User: The target is 8-oxo-dGTP diphosphatase from Treponema: MKQSVVGIVFLDNKFLLGLRKNEGKIGGFWEFPGGKCEGNETHTQALQREYLEELEIAIEVGKFIGKNTFDNGRYLFELFAYEVFLPENAKLECNEHQRFSWFSFSDLQTLHLVPSDKLFLSQLREFYNLK

The starting design is a 94-residue minibinder: MKEVRRAIKSLKERFAKRAKLRPSVRRLIIRVIFRGVVNGTPPPSKPRKVRLSKEDRELLERLLEEVLREYLGLEPDDPKFRIIIESFRRATGN

Where does it sit?

Advisor: Its first two helices face a helical stretch of the target bearing Gln45, Gln48, Arg49, Leu52 and Glu53, along with loops carrying Glu38, Glu56 and Glu96. All structures and binding outcomes here are computed rather than measured.

User: Call the best design so far the parent. Does the Phe34Asn mutant bind more tightly than the parent?

Advisor: No, predicted binding is essentially unchanged. Phe34, in binder helix 2, lies against target Gln45, Gln48, Arg49 and Leu52, whereas asparagine reaches only Arg49. The binder shifts, and new contacts, including a salt bridge from its Arg26 to target Glu56, may compensate.

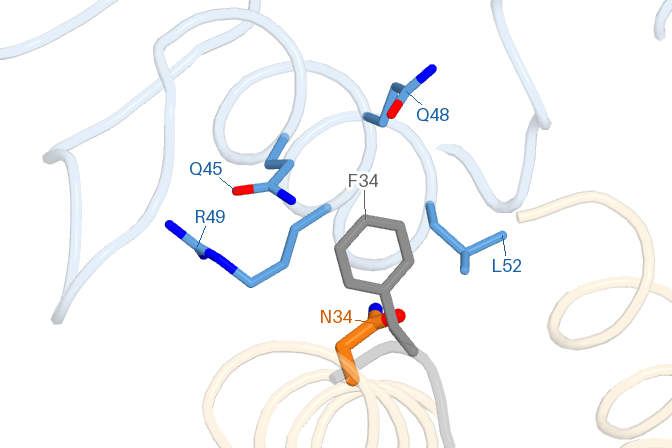
Phe34Asn, with the old side chain gray, the new one orange, and target Gln45, Gln48, Arg49 and Leu52 blue. The close-ups each come from a single predicted structure, whose polar contacts are dashed; the discussion ignores those that don't recur across predictions.

User: Can you help me understand how Phe34Ser affects recognition?

Advisor: Predicted recognition looks about the same. Serine trades the ring's packing for a hydrogen bond to target Glu53. The binder again repositions, gaining some contacts and losing others, and the parent stays.

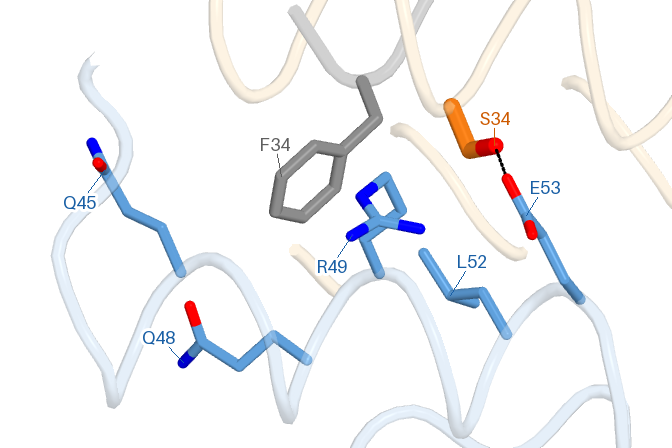
Phe34Ser beside target Gln45, Gln48, Arg49, Leu52 and Glu53.

User: Describe what Lys12Val does to predicted affinity.

Advisor: Predicted affinity falls sharply. Lys12, in binder helix 1, forms a salt bridge with target Glu56, which valine cannot do. The mutant has no reliable placement on the target, suggesting that this charge pair helps anchor the helix.

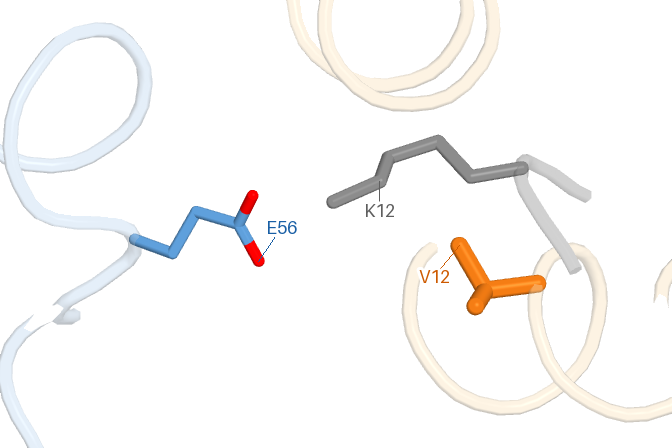
Lys12Val beside target Glu56.

User: Does Phe34Asp give better affinity than the parent has?

Advisor: No, far poorer predicted affinity, with no convincing bound arrangement. Since asparagine and serine are tolerated, the likely problem is less the missing ring than a negative charge near target Glu53.

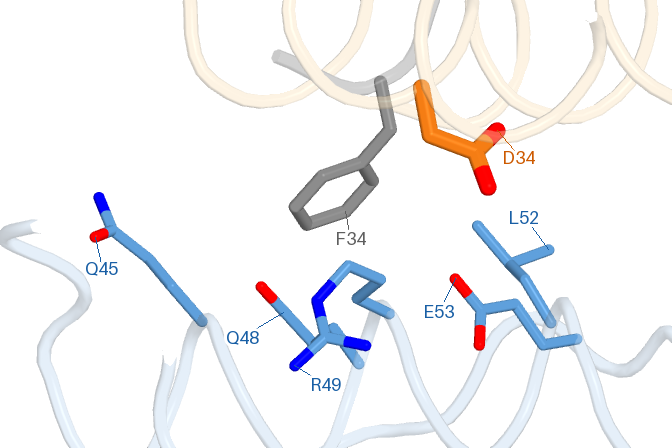
Phe34Asp laid onto the parent's pose, with target Gln45, Gln48, Arg49, Leu52 and Glu53.

User: Is binding preserved, improved or reduced following Arg26Ser?

Advisor: Reduced, in the prediction. Arg26, in binder helix 2, rests against target Asn95 and pairs with Glu96. The mutant's position is uncertain, but serine plausibly lacks the reach and positive charge that suit this acidic area.

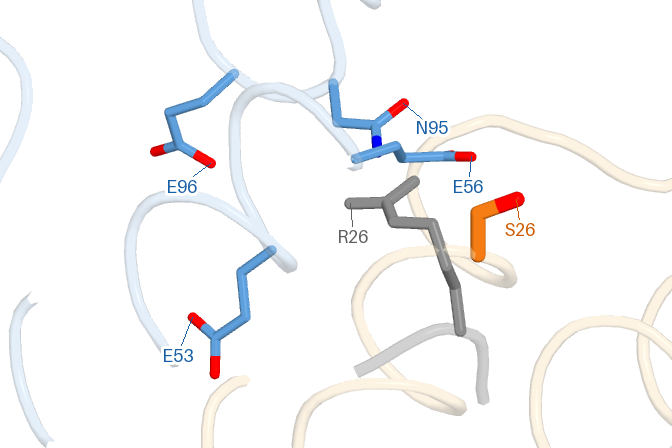
Arg26Ser with target Glu53, Glu56, Asn95 and Glu96.

User: How's binding affected by Arg5Leu?

Advisor: Positively, as modelled, and this mutant becomes the parent. In binder helix 1, arginine touches target Leu52 and Ala58 and hydrogen-bonds to the Glu56 backbone. Leucine gives up that bond and nestles against target Leu52, Glu56 and Ile57. This largely nonpolar patch seems to prefer a hydrophobic partner.

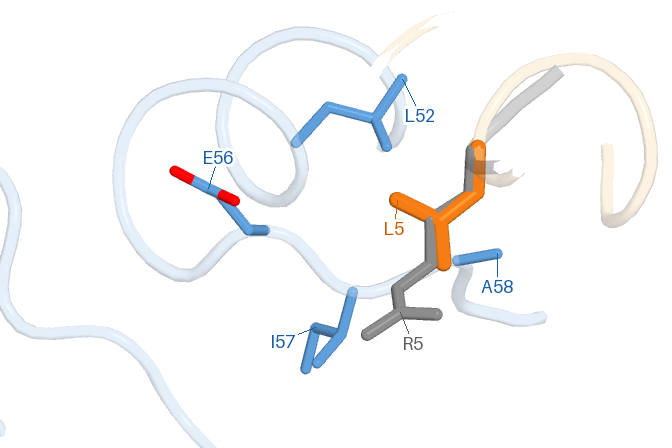
Arg5Leu with target Leu52, Glu56, Ile57 and Ala58.

User: Does adding Ile8Phe make binding tighter?

Advisor: Yes, it is predicted to bind more tightly, and the change is kept. In binder helix 1, isoleucine only grazes target Leu52, while the larger ring lies against Glu56. Binder Lys9 also gains packing and a salt bridge with target Glu56, and binder Arg26 pairs with target Glu96, so some benefit may be indirect.

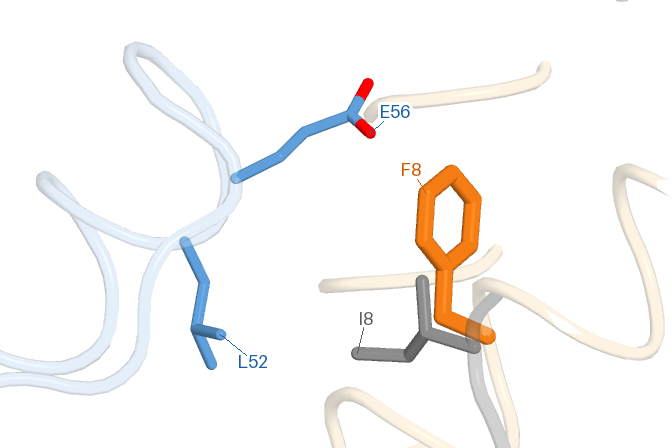
Ile8Phe with target Leu52 and Glu56.

User: I wonder what Met1Leu does to recognition.

Advisor: Modelled recognition looks essentially the same, so methionine stays. At the binder's N-terminus, both side chains touch target Gln48 and Leu52. Leucine also reaches Ala58, to no evident advantage.

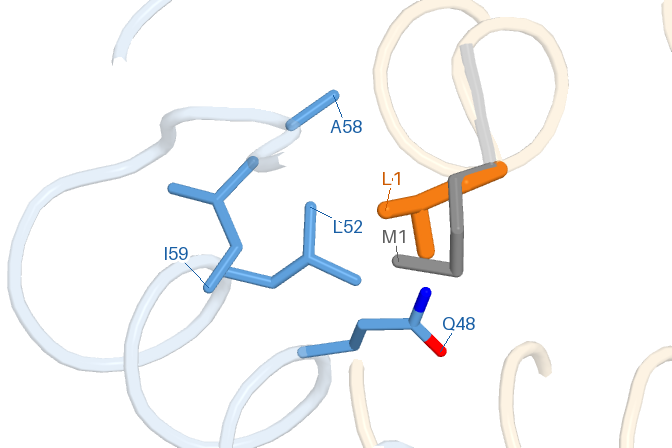
Met1Leu with target Gln48, Leu52, Ala58 and Ile59.

User: Describe the effect of Val4Gly on affinity.

Advisor: Predicted affinity falls. Val4, in binder helix 1, merely brushes target Leu52, and glycine makes no lasting contact. Binder Lys9 loses its bridge to target Glu56, and binder Arg35 approaches the similarly charged target Arg49. Glycine's flexibility may loosen the helix.

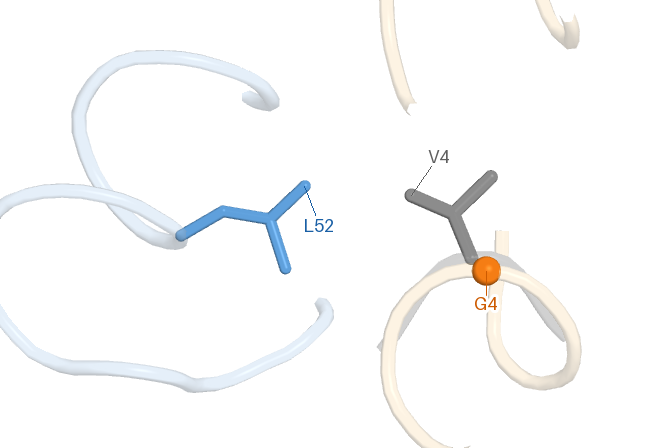
Val4Gly beside target Leu52.

User: Does Lys9Gly give better affinity than the parent has?

Advisor: No, poorer computed affinity. The lysine's packing and salt bridge with target Glu56 disappear, and glycine offers nothing in their place. It may also destabilize binder helix 1.

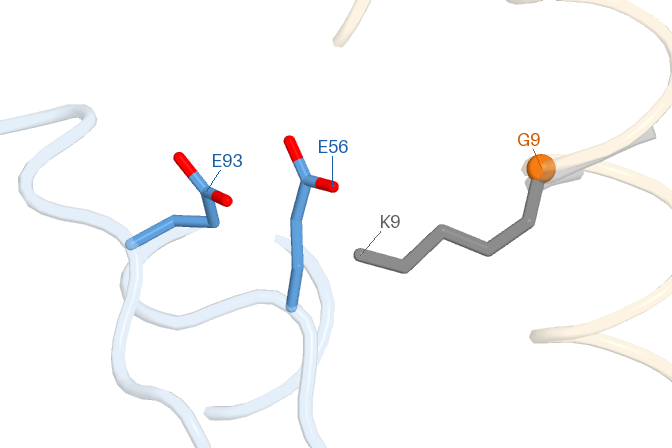
Lys9Gly with target Glu56 and Glu93.

User: Is binding preserved, improved or reduced following Arg35Phe?

Advisor: Greatly improved, by prediction, making this the new parent. In binder helix 2, arginine forms a salt bridge with target Glu38, whereas phenylalanine packs against Glu38, Glu41 and Arg49. Charged side chains have hydrocarbon stems, and the ring probably covers these without bringing a positive charge near Arg49.

Elsewhere, binder Leu5 and Pro44 gain contacts with target Ala58 and Glu38, respectively, and binder Arg27 pairs with target Glu53. Binder Arg26 loses target Glu96, and binder Phe34 loses target Gln48.

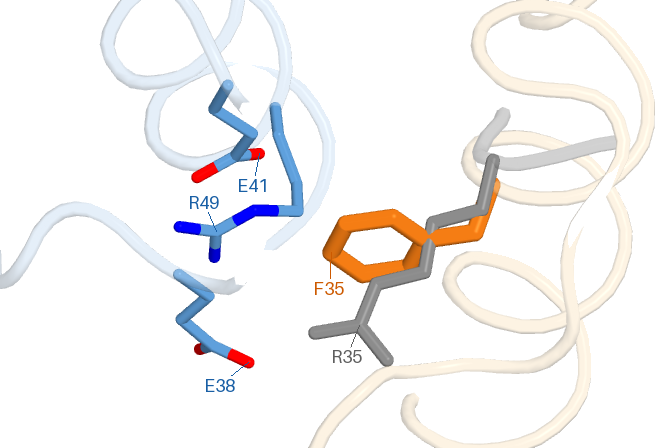
Arg35Phe with target Glu38, Glu41 and Arg49.

User: How's binding affected by Phe35His?

Advisor: Negatively, in the model. Histidine still lies against target Glu41 and Arg49, and it hydrogen-bonds to Glu38. Its smaller, more polar ring seems only a partial substitute.

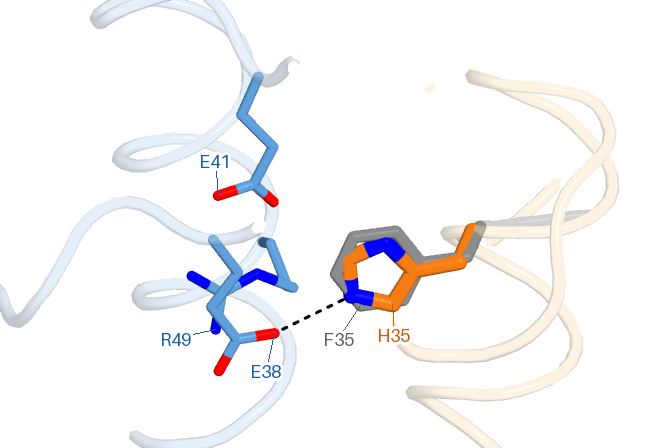
Phe35His with target Glu38, Glu41 and Arg49.

User: Does the Met1Gly mutant bind more tightly than the parent?

Advisor: No, predicted binding is essentially unchanged, and the parent stays. Glycine gives up target Gln48 and Leu52 and just skims Ala58. Binder Phe34 and Val4 pick up the two vacated residues, which may offset the loss.

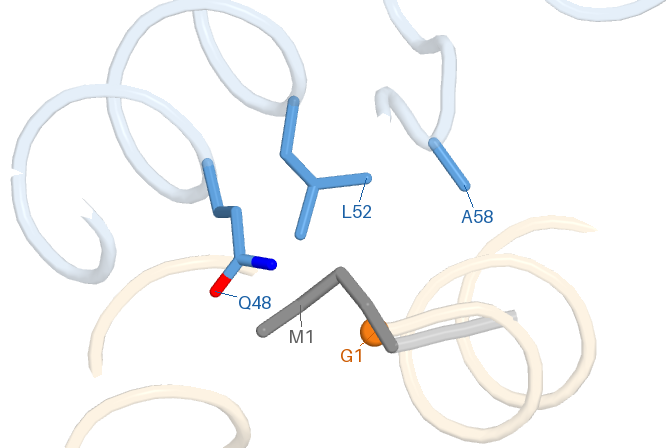
Met1Gly with target Gln48, Leu52 and Ala58.

User: Help me understand the effect of Phe35Lys on recognition.

Advisor: Predicted recognition suffers badly. Lysine forms a salt bridge with target Glu38, as arginine does, but the ring's packing is gone. Binder Pro44 also loses target Glu38 and Gly39. Charge pairing here is apparently worth less than broad packing.

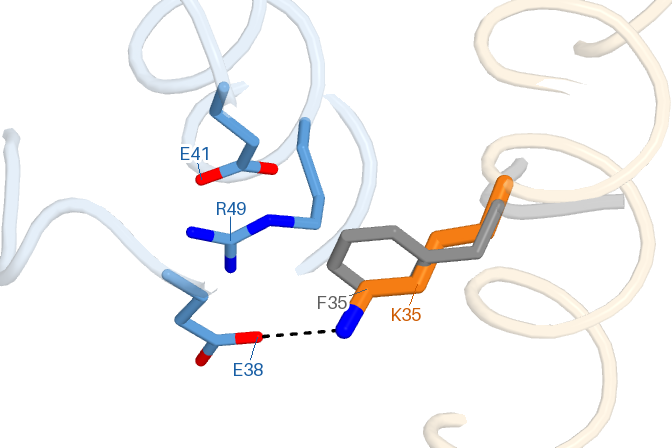
Phe35Lys with target Glu38, Glu41 and Arg49.

User: Describe how affinity responds to Phe81Tyr.

Advisor: Predicted affinity holds steady, and the change is not kept. In binder helix 4, neither ring makes sustained contact with the target, so the added hydroxyl presumably has little to influence.

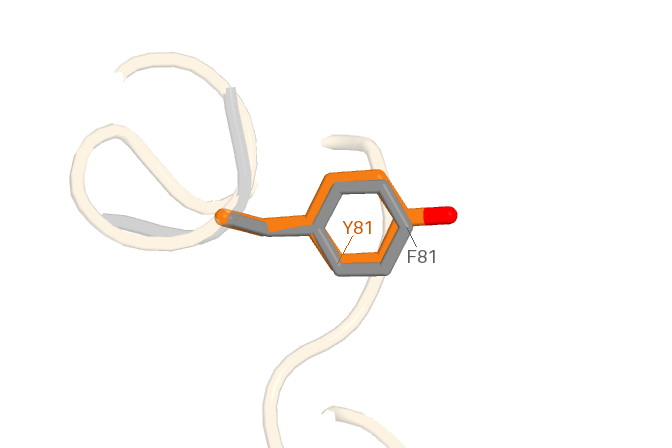
Phe81Tyr, with no target residue near enough to draw.

User: Does Phe35Asp give better affinity than the parent has?

Advisor: No, much poorer modelled affinity. Aspartate replaces the ring's packing with a negative charge close to target Glu41, which probably repels it. Binder Arg27 and Arg31 also lose their salt bridges to target Glu53.

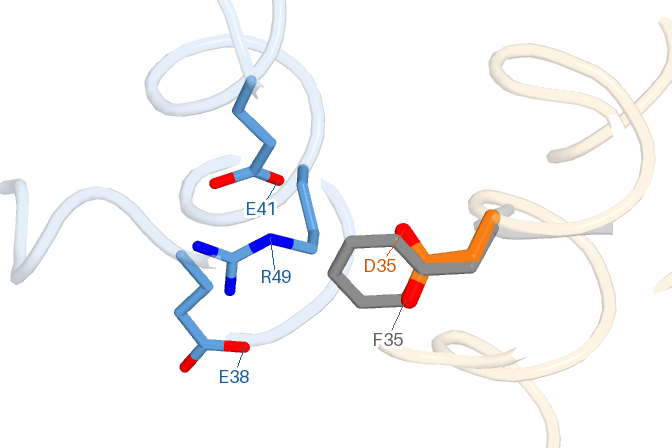
Phe35Asp with target Glu38, Glu41 and Arg49.

User: Is binding preserved, improved or reduced following Phe35Gly?

Advisor: Strongly reduced, by prediction. Glycine keeps none of the ring's contacts, and binder Arg27 loses its bridge to target Glu53. No charge is introduced, which suggests the packing itself matters, though glycine may also weaken the helix.

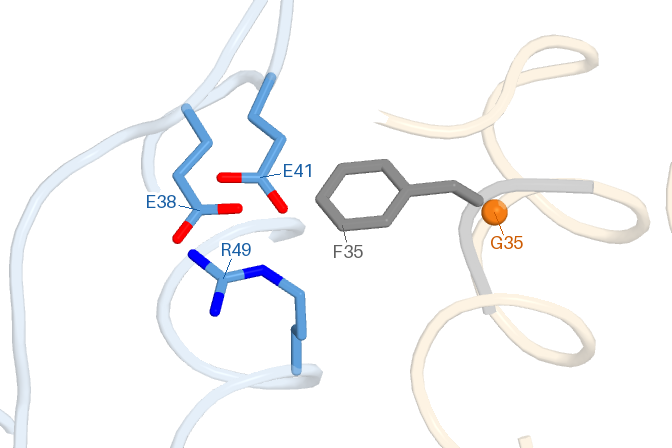
Phe35Gly with target Glu38, Glu41 and Arg49.

User: How's binding affected by Leu5Met?

Advisor: It isn't, really, as modelled, so leucine stays. Methionine keeps target Leu52, Ile57 and Ala58 but not Glu56. Binder Lys9 swaps its salt bridge with target Glu56 for a hydrogen bond to that residue's backbone. Either hydrophobic side chain seems to suit the patch.

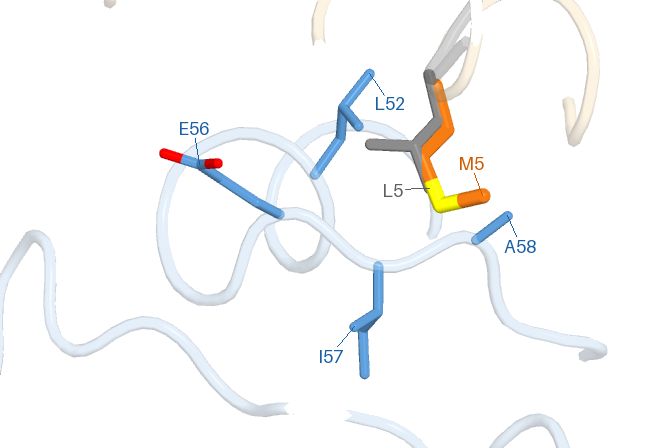
Leu5Met with target Leu52, Glu56, Ile57 and Ala58.

User: Does the Arg26Glu mutant bind more tightly than the parent?

Advisor: No, predicted binding is weaker. In this parent, arginine rests against target Asn95, while glutamate sits near target Glu56, where repulsion is likely. Binder Leu5 also loses target Ala58. As with serine, removing a positive charge from acidic surroundings appears costly.

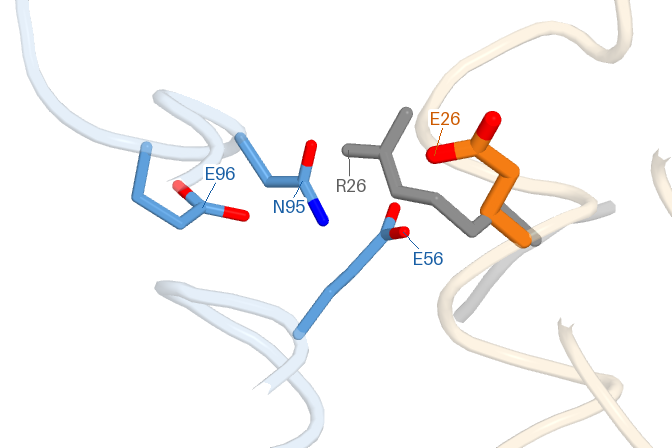
Arg26Glu with target Glu56, Asn95 and Glu96.

User: Which design comes out best overall?

Advisor: The one carrying Arg5Leu/Ile8Phe/Arg35Phe: MKEVLRAFKSLKERFAKRAKLRPSVRRLIIRVIFFGVVNGTPPPSKPRKVRLSKEDRELLERLLEEVLREYLGLEPDDPKFRIIIESFRRATGN

It is predicted to bind far better than the start, and its interface is modelled with confidence.

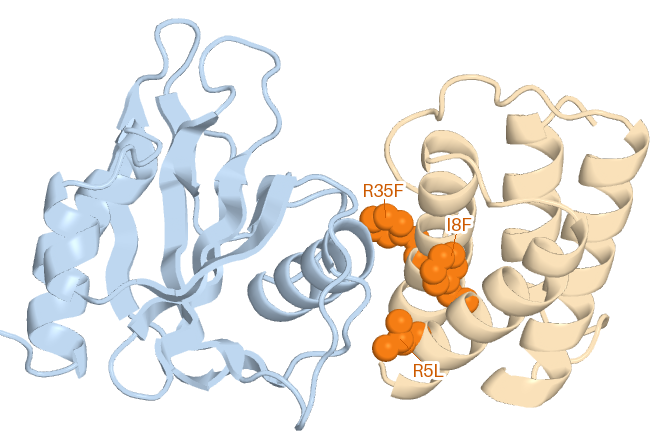
The whole final complex, target pale blue and binder pale orange, with the Arg5Leu/Ile8Phe/Arg35Phe side chains as orange spheres.

User: What does this target want from a binder?

Advisor: The predictions favor hydrophobic packing flanked by positive charges. On binder helix 2, they most strongly favor phenylalanine at 35, against target Glu38, Glu41 and Arg49. On helix 1, they favor leucine or methionine at 5 against target Leu52 and Ile57, with binder Phe8, Lys9 and Lys12 gathered around target Glu56.

Binder Arg26 is also worth keeping. Binder Arg27, Ile30 and Arg31 all meet target Glu53, though no mutant tests them. Binder positions 1 and 81 tolerate the changes tried, and 34 accepts small, neutral polar residues in the starting design.

The predictions disfavor acidic side chains at binder positions 26, 34 and 35, glycine at 4 or 9, losing Lys12, and trading the Phe35 ring for glycine or a polar or charged side chain, even one that makes a salt bridge.